# Mutating a nanobody against a mycobacterial EspA/EspE-like protein

The target, an ESX-1 secretion-associated EspA/EspE-like domain-containing protein from Mycobacteriaceae: MTPRTKASDDSLDAGLPHAVGSDLLDFGQLIIAGMRSTTGEGEPDEGAQFDRGSREFSMAGQTLRAAAADDRWDGAAARAYADQNTRQQVRTETMADADQAVFSVLVREAFQIKLRRDTLDDQSDILARASYATVPLQFIPRYGQAAMLAIESTTLSGALLASAQALQELHSDVSANAAELSQAVGRYAGVADGAGPELGAGVDVGG

The starting binder, a nanobody: QVQLQESGGGLVQAGGSLRLSCAASGNPFDLLRMGWYRQAPGKEREFVAAINIVGNIYYADSVKGRFTISRDNAKNTVYLQMNSLKPEDTAVYYCASGQPRYWGQGTQVTVSS

The two are predicted to dock like this:
Amino acid sequence: MTPRTKASDDSLDAGLPHAVGSDLLDFGQLIIAGMRSTTGEGEPDEGAQFDRGSREFSMAGQTLRAAAADDRWDGAAARAYADQNTRQQVRTETMADADQAVFSVLVREAFQIKLRRDTLDDQSDILARASYATVPLQFIPRYGQAAMLAIESTTLSGALLASAQALQELHSDVSANAAELSQAVGRYAGVADGAGPELGAGVDVGG
Amino acid sequence: QVQLQESGGGLVQAGGSLRLSCAASGNPFDLLRMGWYRQAPGKEREFVAAINIVGNIYYADSVKGRFTISRDNAKNTVYLQMNSLKPEDTAVYYCASGQPRYWGQGTQVTVSS
């Protein structure tokens, strides 16, 4: 039997969770939303242009192999062409590998961001649903408001801790990804130092 | 001190649409959850819809699928888009904030057959 009180006309309507909320739990959801906003806006960039660039460099390498000087050529001009063709094959393969390394990091980071956002959304949902059990407690005489506060404070503290841990894990992941990305970017510089500037100038990291 | 000002009520034919607005001002912690209630003559006030600061939305079963609540946090304004209106939707519609704690003056919605 649901007790009827003066407050039940607005805040205890038949135990319907949609009619009543909790200031403490709503404020907790606002805190978690702030945490979520630190992960950026919108869908994370997966770096599809680097996957496409890797494929295009691989195709260019195949074209260079098919265009190697035939064995009817000989002399200094034929050797110079063959040397340049070989250097360009190595450059295109290195660029393809560097683009693939960048793509791999960006795809993983996009997944890591989504994973941690899902954790934050789950913790926010725990708070959103907790009022179903806690708000009715406030109408128990003498001790109900204290019981509501104790349960809500415990739930909020747990959700905030789990949310903070998810953000810490993401920051660690992003730091490791930044180091890997720097190594991948270094491959482009190695191509420029060893072979000339054309290949090093043709790839930009987006975003 | 929370102030809530409803607008957008009026007369509409059955099947029609109406959009209510509620402009709010006051302590941000009193505006975390905002919603709409309605009261027909001789009846108790009943819940219609609510939305909290992070966008969680709650509807009464009687309006689900026909009404849409939204909020613009930059303007502190909550909207109720009412579609497929029926004569039984006729009521004074009140904006509320808190859990709820604060109420607007109400706006009349009349749906004629």

The site centered on a target loop, P17 to S22, and the following helix, which carried acidic D23 and D26, polar Q29, and hydrophobic F27 and L30. Numbering is sequential along each chain, not by an antibody scheme.

All structures were computer models, and all binding outcomes were predicted from them rather than measured. Each mutant was made from, and compared with, the best design so far, called the baseline.

## R33->N, Q99->S and P100->W

In the binder's CDR1, R33 hydrogen-bonded to the backbone of target H18 and lay against G21. In CDR3, Q99 grazed target A19 to G21 and D23, while P100 brushed A19. Carrying R33->N, Q99->S and P100->W, the binder was greatly impaired in predicted binding. No reliable pose emerged. Losing arginine's reach may have mattered, but the mutations were not separated.

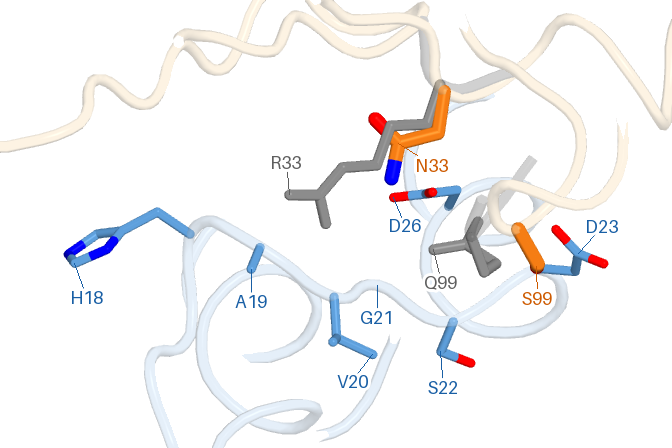
Q99->S and R33->N overlaid on the baseline pose near target H18 to D23 and D26, with old side chains gray, new ones orange and target residues blue. Dashes in these pictures mark polar contacts in a single prediction; a bond that most other predictions lack is treated as absent in the text.

## N56->D

Binder N56, in CDR2, hydrogen-bonded to target Q29. N56->D seemed highly unfavorable to predicted binding, and the model could not place the binder with confidence. Aspartate resembles asparagine in shape, but cannot donate a hydrogen bond and brings negative charge toward an acidic helix. Either could have hurt.

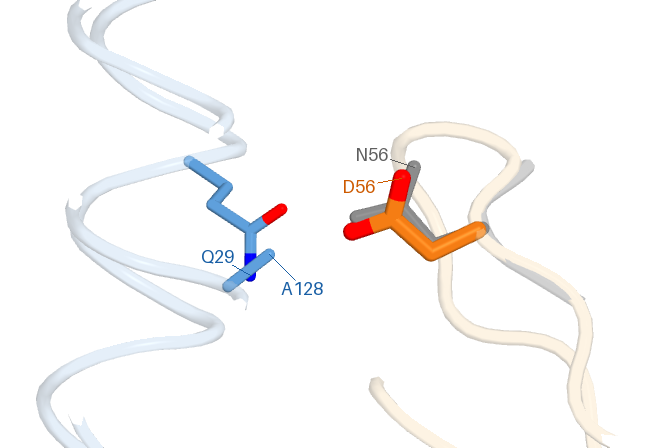
N56->D overlaid on the baseline pose near target Q29 and A128.

## L32->R

Binder L32, in CDR1, rested on target D26 and F27. The short version for L32->R: much worse predicted binding. No convincing complex formed. Despite the nearby acid, a long, charged side chain probably made a poor substitute for leucine against the phenylalanine ring.

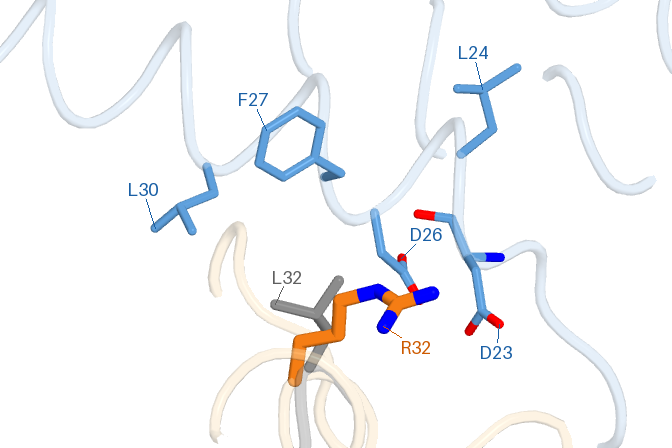
L32->R overlaid on the baseline pose near target D23, D26, F27 and L30.

## N56->I

N56->I put a hydrocarbon in place of the binder's hydrogen-bond partner for target Q29. It rendered the binder far less sticky in the prediction, leaving its placement uncertain. Together with the aspartate result, this suggested a need for a neutral polar group.

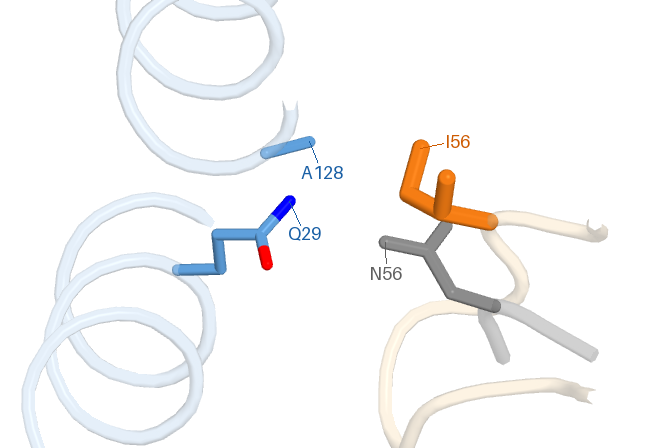
N56->I beside target Q29 and A128.

## L32->Y, N56->T and G98->D

Binder L32 touched target D26 and F27, N56 bonded to Q29, and CDR3's G98 skimmed D23. With L32->Y, N56->T and G98->D, expected binding was severely impaired. The pose was unresolved. A bulky ring at 32 or an acid near target D23 could have been responsible, but neither was tested alone.

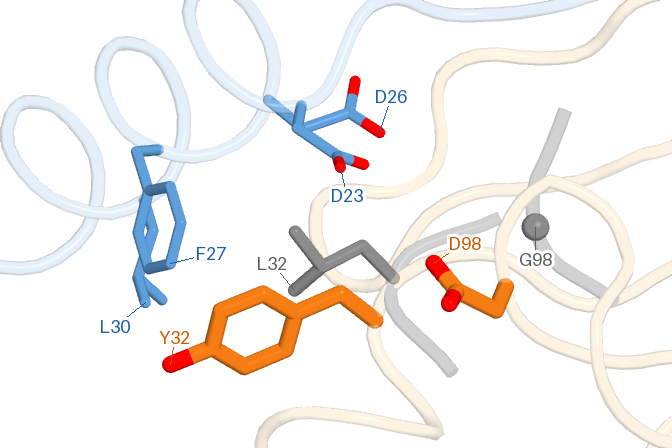
L32->Y and G98->D near target D23, D26, F27 and L30.

## V54->W

Binder V54, in CDR2, sat against target Q29. V54->W appeared very unfavorable to modeled binding, with no trustworthy pose. Tryptophan may have been too large for a spot so close to the helix.

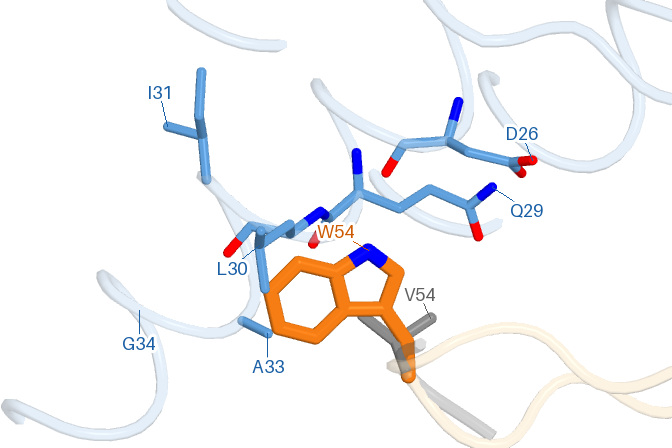
V54->W overlaid on the baseline pose near target D26, Q29, L30 and A33.

## N56->T

N56->T, now alone, exchanged the binder amide that bonded to target Q29 for a hydroxyl. In short, binding was predicted to be better, and this mutant became the baseline.

T56 kept the hydrogen bond while the binder shifted. Threonine is neutral and polar, unlike aspartate or isoleucine, and its shorter reach may have allowed a closer fit. The earlier triple mutant's loss therefore probably involved L32->Y or G98->D.

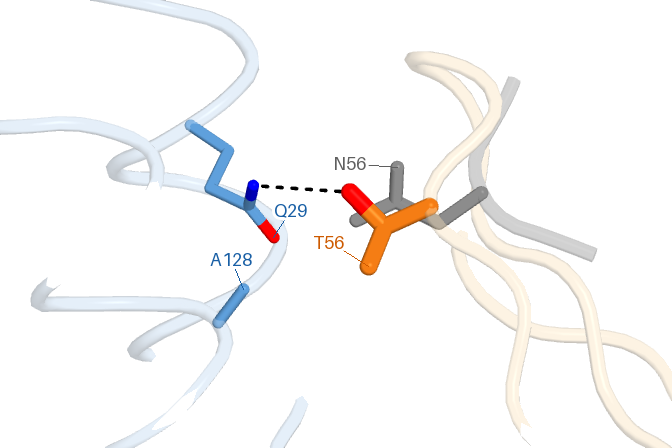
N56->T beside target Q29 and A128.

## F29->V, Q99->D and R101->L

Binder F29, in CDR1, lay against target F27, and Q99 now rested on S22. R101, in CDR3, had no lasting contact. F29->V, Q99->D and R101->L made the binder less sticky in the model.

Neither V29 nor L101 held onto the target, and D99 sat near the like-charged target D23. In the shifted pose, binder R33 gained a salt bridge to D23, plus packing and a backbone hydrogen bond with S22. Lost aromatic packing and charge repulsion plausibly outweighed those gains.

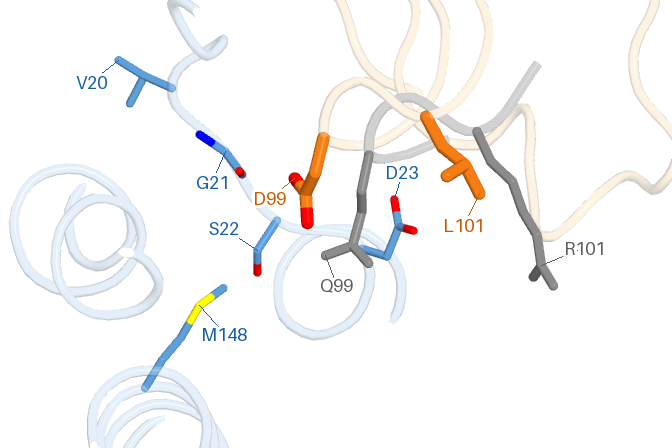
Q99->D and R101->L near target V20 to D23 and M148.

## R33->N, N52->Y and I53->S

Binder R33 now formed a salt bridge with target D26 and touched G21. In CDR2, N52 hydrogen-bonded to D26 and Q29, and I53 leaned on L30. Carrying R33->N, N52->Y and I53->S, the binder was predicted to be badly impaired. No dependable pose remained. Charge pairing, hydrogen bonding and hydrophobic packing had all been altered, so no single cause could be assigned.

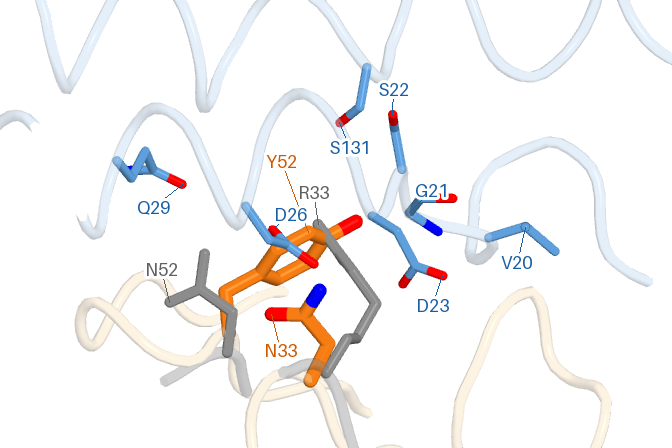
R33->N and N52->Y overlaid on the baseline pose near target G21, D23, D26 and Q29.

## Q99->D

Here only binder Q99, which touched target S22, was changed. Q99->D seemed unfavorable to computed binding. The pose shifted and binder Y37 picked up target P17, but D99 again lay near target D23. Repulsion that nothing adequately offset was a likely cause.

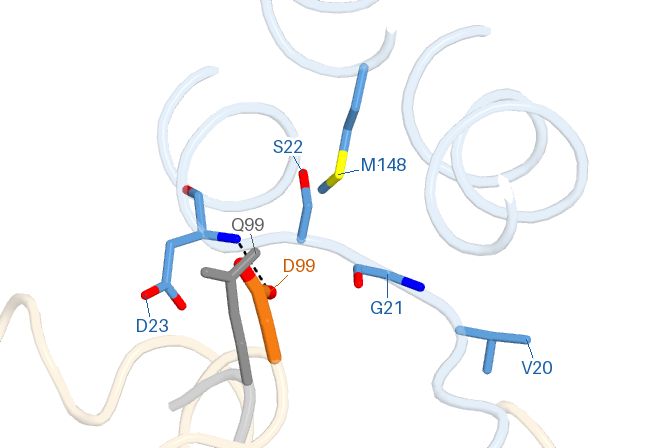
Q99->D near target V20 to D23 and M148.

## L32->G

L32->G removed the binder side chain that covered target D26 and F27. In brief, binding was predicted to be much weaker.

G32 made no stable contact. As the binder moved, R33 gained a hydrogen bond to the backbone of target G21, but F29 lost target F27. Leucine apparently helped seat its aromatic neighbor as well as supplying its own packing.

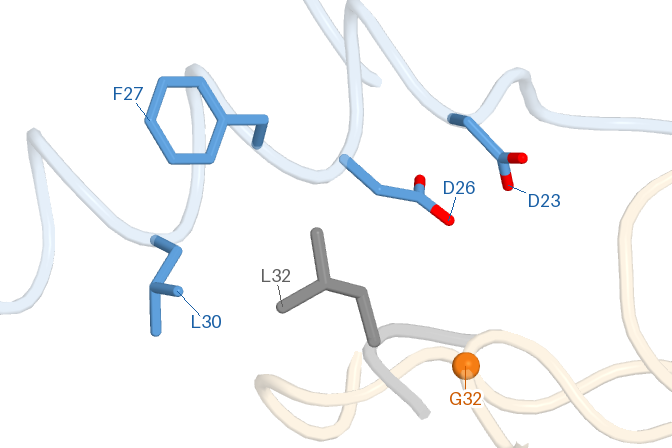
L32->G near target D23, D26, F27 and L30.

## V54->K

Binder V54 touched both Q29 and L30 of the target in this baseline. V54->K left the binder far less sticky by prediction, without a credible pose. Lysine, like tryptophan, may have overfilled the space, and it also put charge beside a leucine.

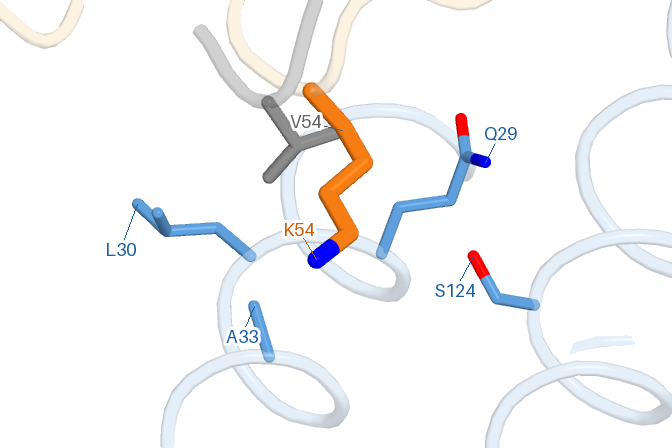
V54->K near target Q29, L30 and A33.

## L32->N

L32->N offered target D26 and F27 a polar side chain of about leucine's size. With it, predicted binding was sharply impaired, and no pose was well supported. Taken with arginine and glycine, this suggested that the position needed both moderate bulk and a nonpolar surface.

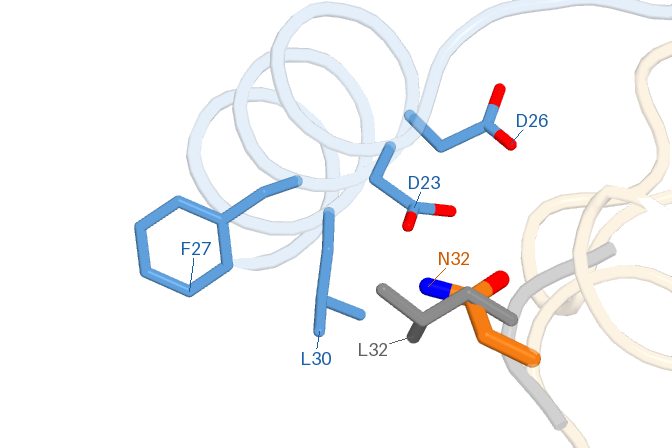
L32->N near target D23, D26, F27 and L30.

## F29->R, R33->Y and Y58->T

Binder F29 contacted target F27, and R33 paired with D26. Y58, in CDR2, lay against target Y132 and hydrogen-bonded to the backbone of A128. F29->R, R33->Y and Y58->T looked deeply unfavorable to predicted binding.

The binder moved to another surface. R29 formed a salt bridge with the target's D99 and touched Y188, Y33 engaged S182 and V185, and T58 found no steady partner. Removing several anchors together probably cost the original site, and the new contacts did not compensate.

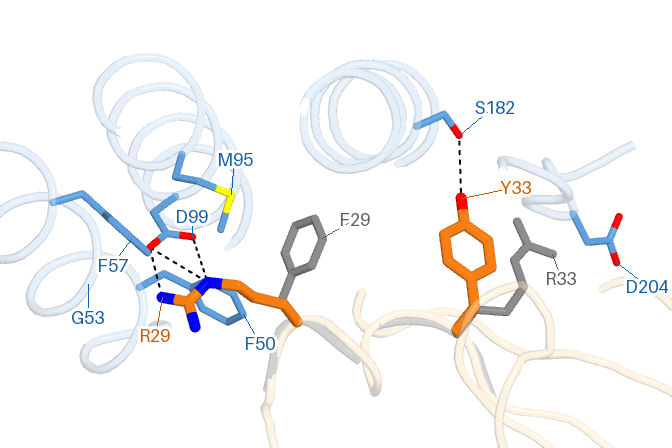
R33->Y and F29->R near target D99 and S182, with the baseline binder overlaid on the mutant's pose.

## Q99->D, P100->Q and R101->L

Of these binder CDR3 residues, Q99 touched target S22, while P100 and R101 had no persistent partners. The short version for Q99->D, P100->Q and R101->L: better predicted binding. This became the baseline, retaining T56.

The pose shifted. D99 nestled against target S22 and D23, forming hydrogen bonds with D23 that involved each residue's backbone, although their like charges remained close. L101 reached target H18, while Q100 made no steady contact. Binder R33 again gained its links to S22 and D23, and F47 lost target A19.

Since Q99->D alone had lowered predicted binding, context mattered. Replacing the rigid proline may have let the loop settle, but P100->Q was never tested alone, so the credit belonged to the combination.

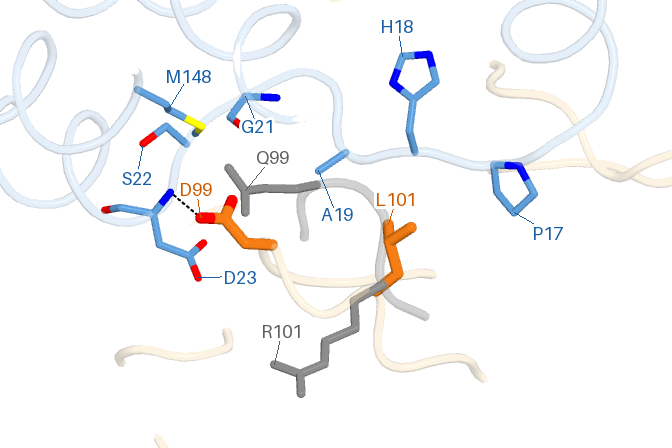
Q99->D and R101->L near target H18, S22 and D23.

## V54->M

Binder V54 still sat against target Q29. V54->M made the modeled binder much less sticky, and its position could not be established. Methionine is nonpolar and uncharged, so what it shared with tryptophan and lysine was greater length. A compact side chain seemed necessary.

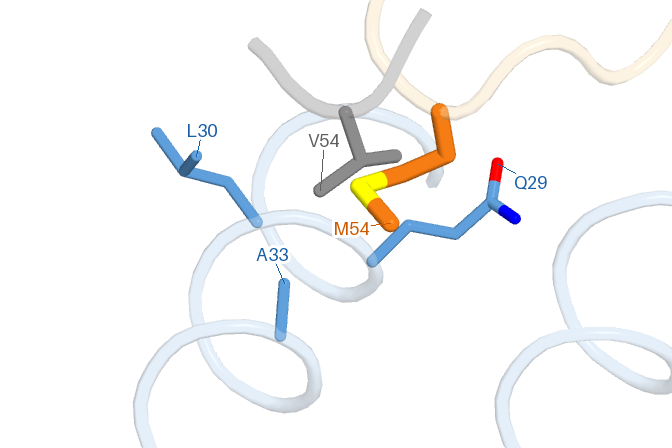
V54->M near target Q29, L30 and A33.

## Y58->M

Binder Y58 now spanned target V20, G21 and Y132. Carrying Y58->M, the binder was strongly impaired in expected binding.

M58 kept V20 and Y132 but lost G21. The pose shifted, breaking the hydrogen bonds from binder R33 to target S22 and from binder D99 to target D23. The flat ring probably helped align the binder with the target loop.

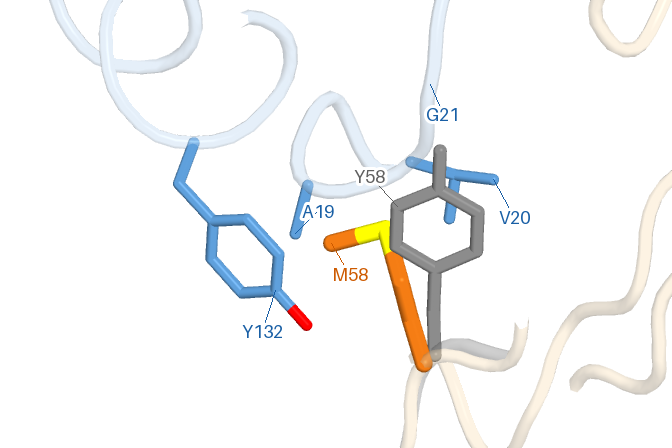
Y58->M near target V20, G21 and Y132, with the baseline binder overlaid on the mutant's pose.

## The final design and the target's preferences

The best design combined N56->T, Q99->D, P100->Q and R101->L. Its predicted binding was far better than the starting binder's, and its interface was modeled with confidence.

Final sequence: QVQLQESGGGLVQAGGSLRLSCAASGNPFDLLRMGWYRQAPGKEREFVAAINIVGTIYYADSVKGRFTISRDNAKNTVYLQMNSLKPEDTAVYYCASGDQLYWGQGTQVTVSS

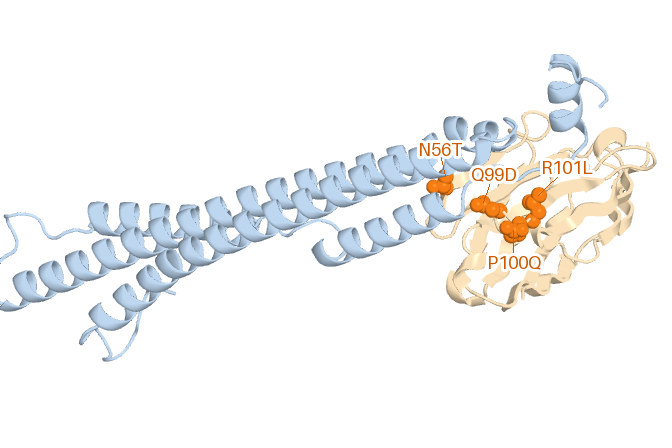
The final complex, with the target pale blue, the binder pale orange and the mutated side chains as orange spheres.

Along the target helix, the predictions favored leucine at binder position 32 against F27, compact valine at 54, and neutral, polar threonine at 56, which bonded to Q29 and touched A128. At the target loop, they favored tyrosine at 58 and the D99, Q100 and L101 combination, taken together.

Binder F29 on target F27, R33 pairing with D23 and D26, N52 bonding to D26 and Q29, and I53 on L30 also looked worth keeping, although they were only mutated in groups. Framework Y37 and F47, which ended up against target P17 and V20, were never varied.

The predictions disfavored polar replacements or glycine at 32, longer side chains at 54, aspartate or isoleucine at 56, loss of the ring at 58, and an acid beside target D23 without compensating contacts.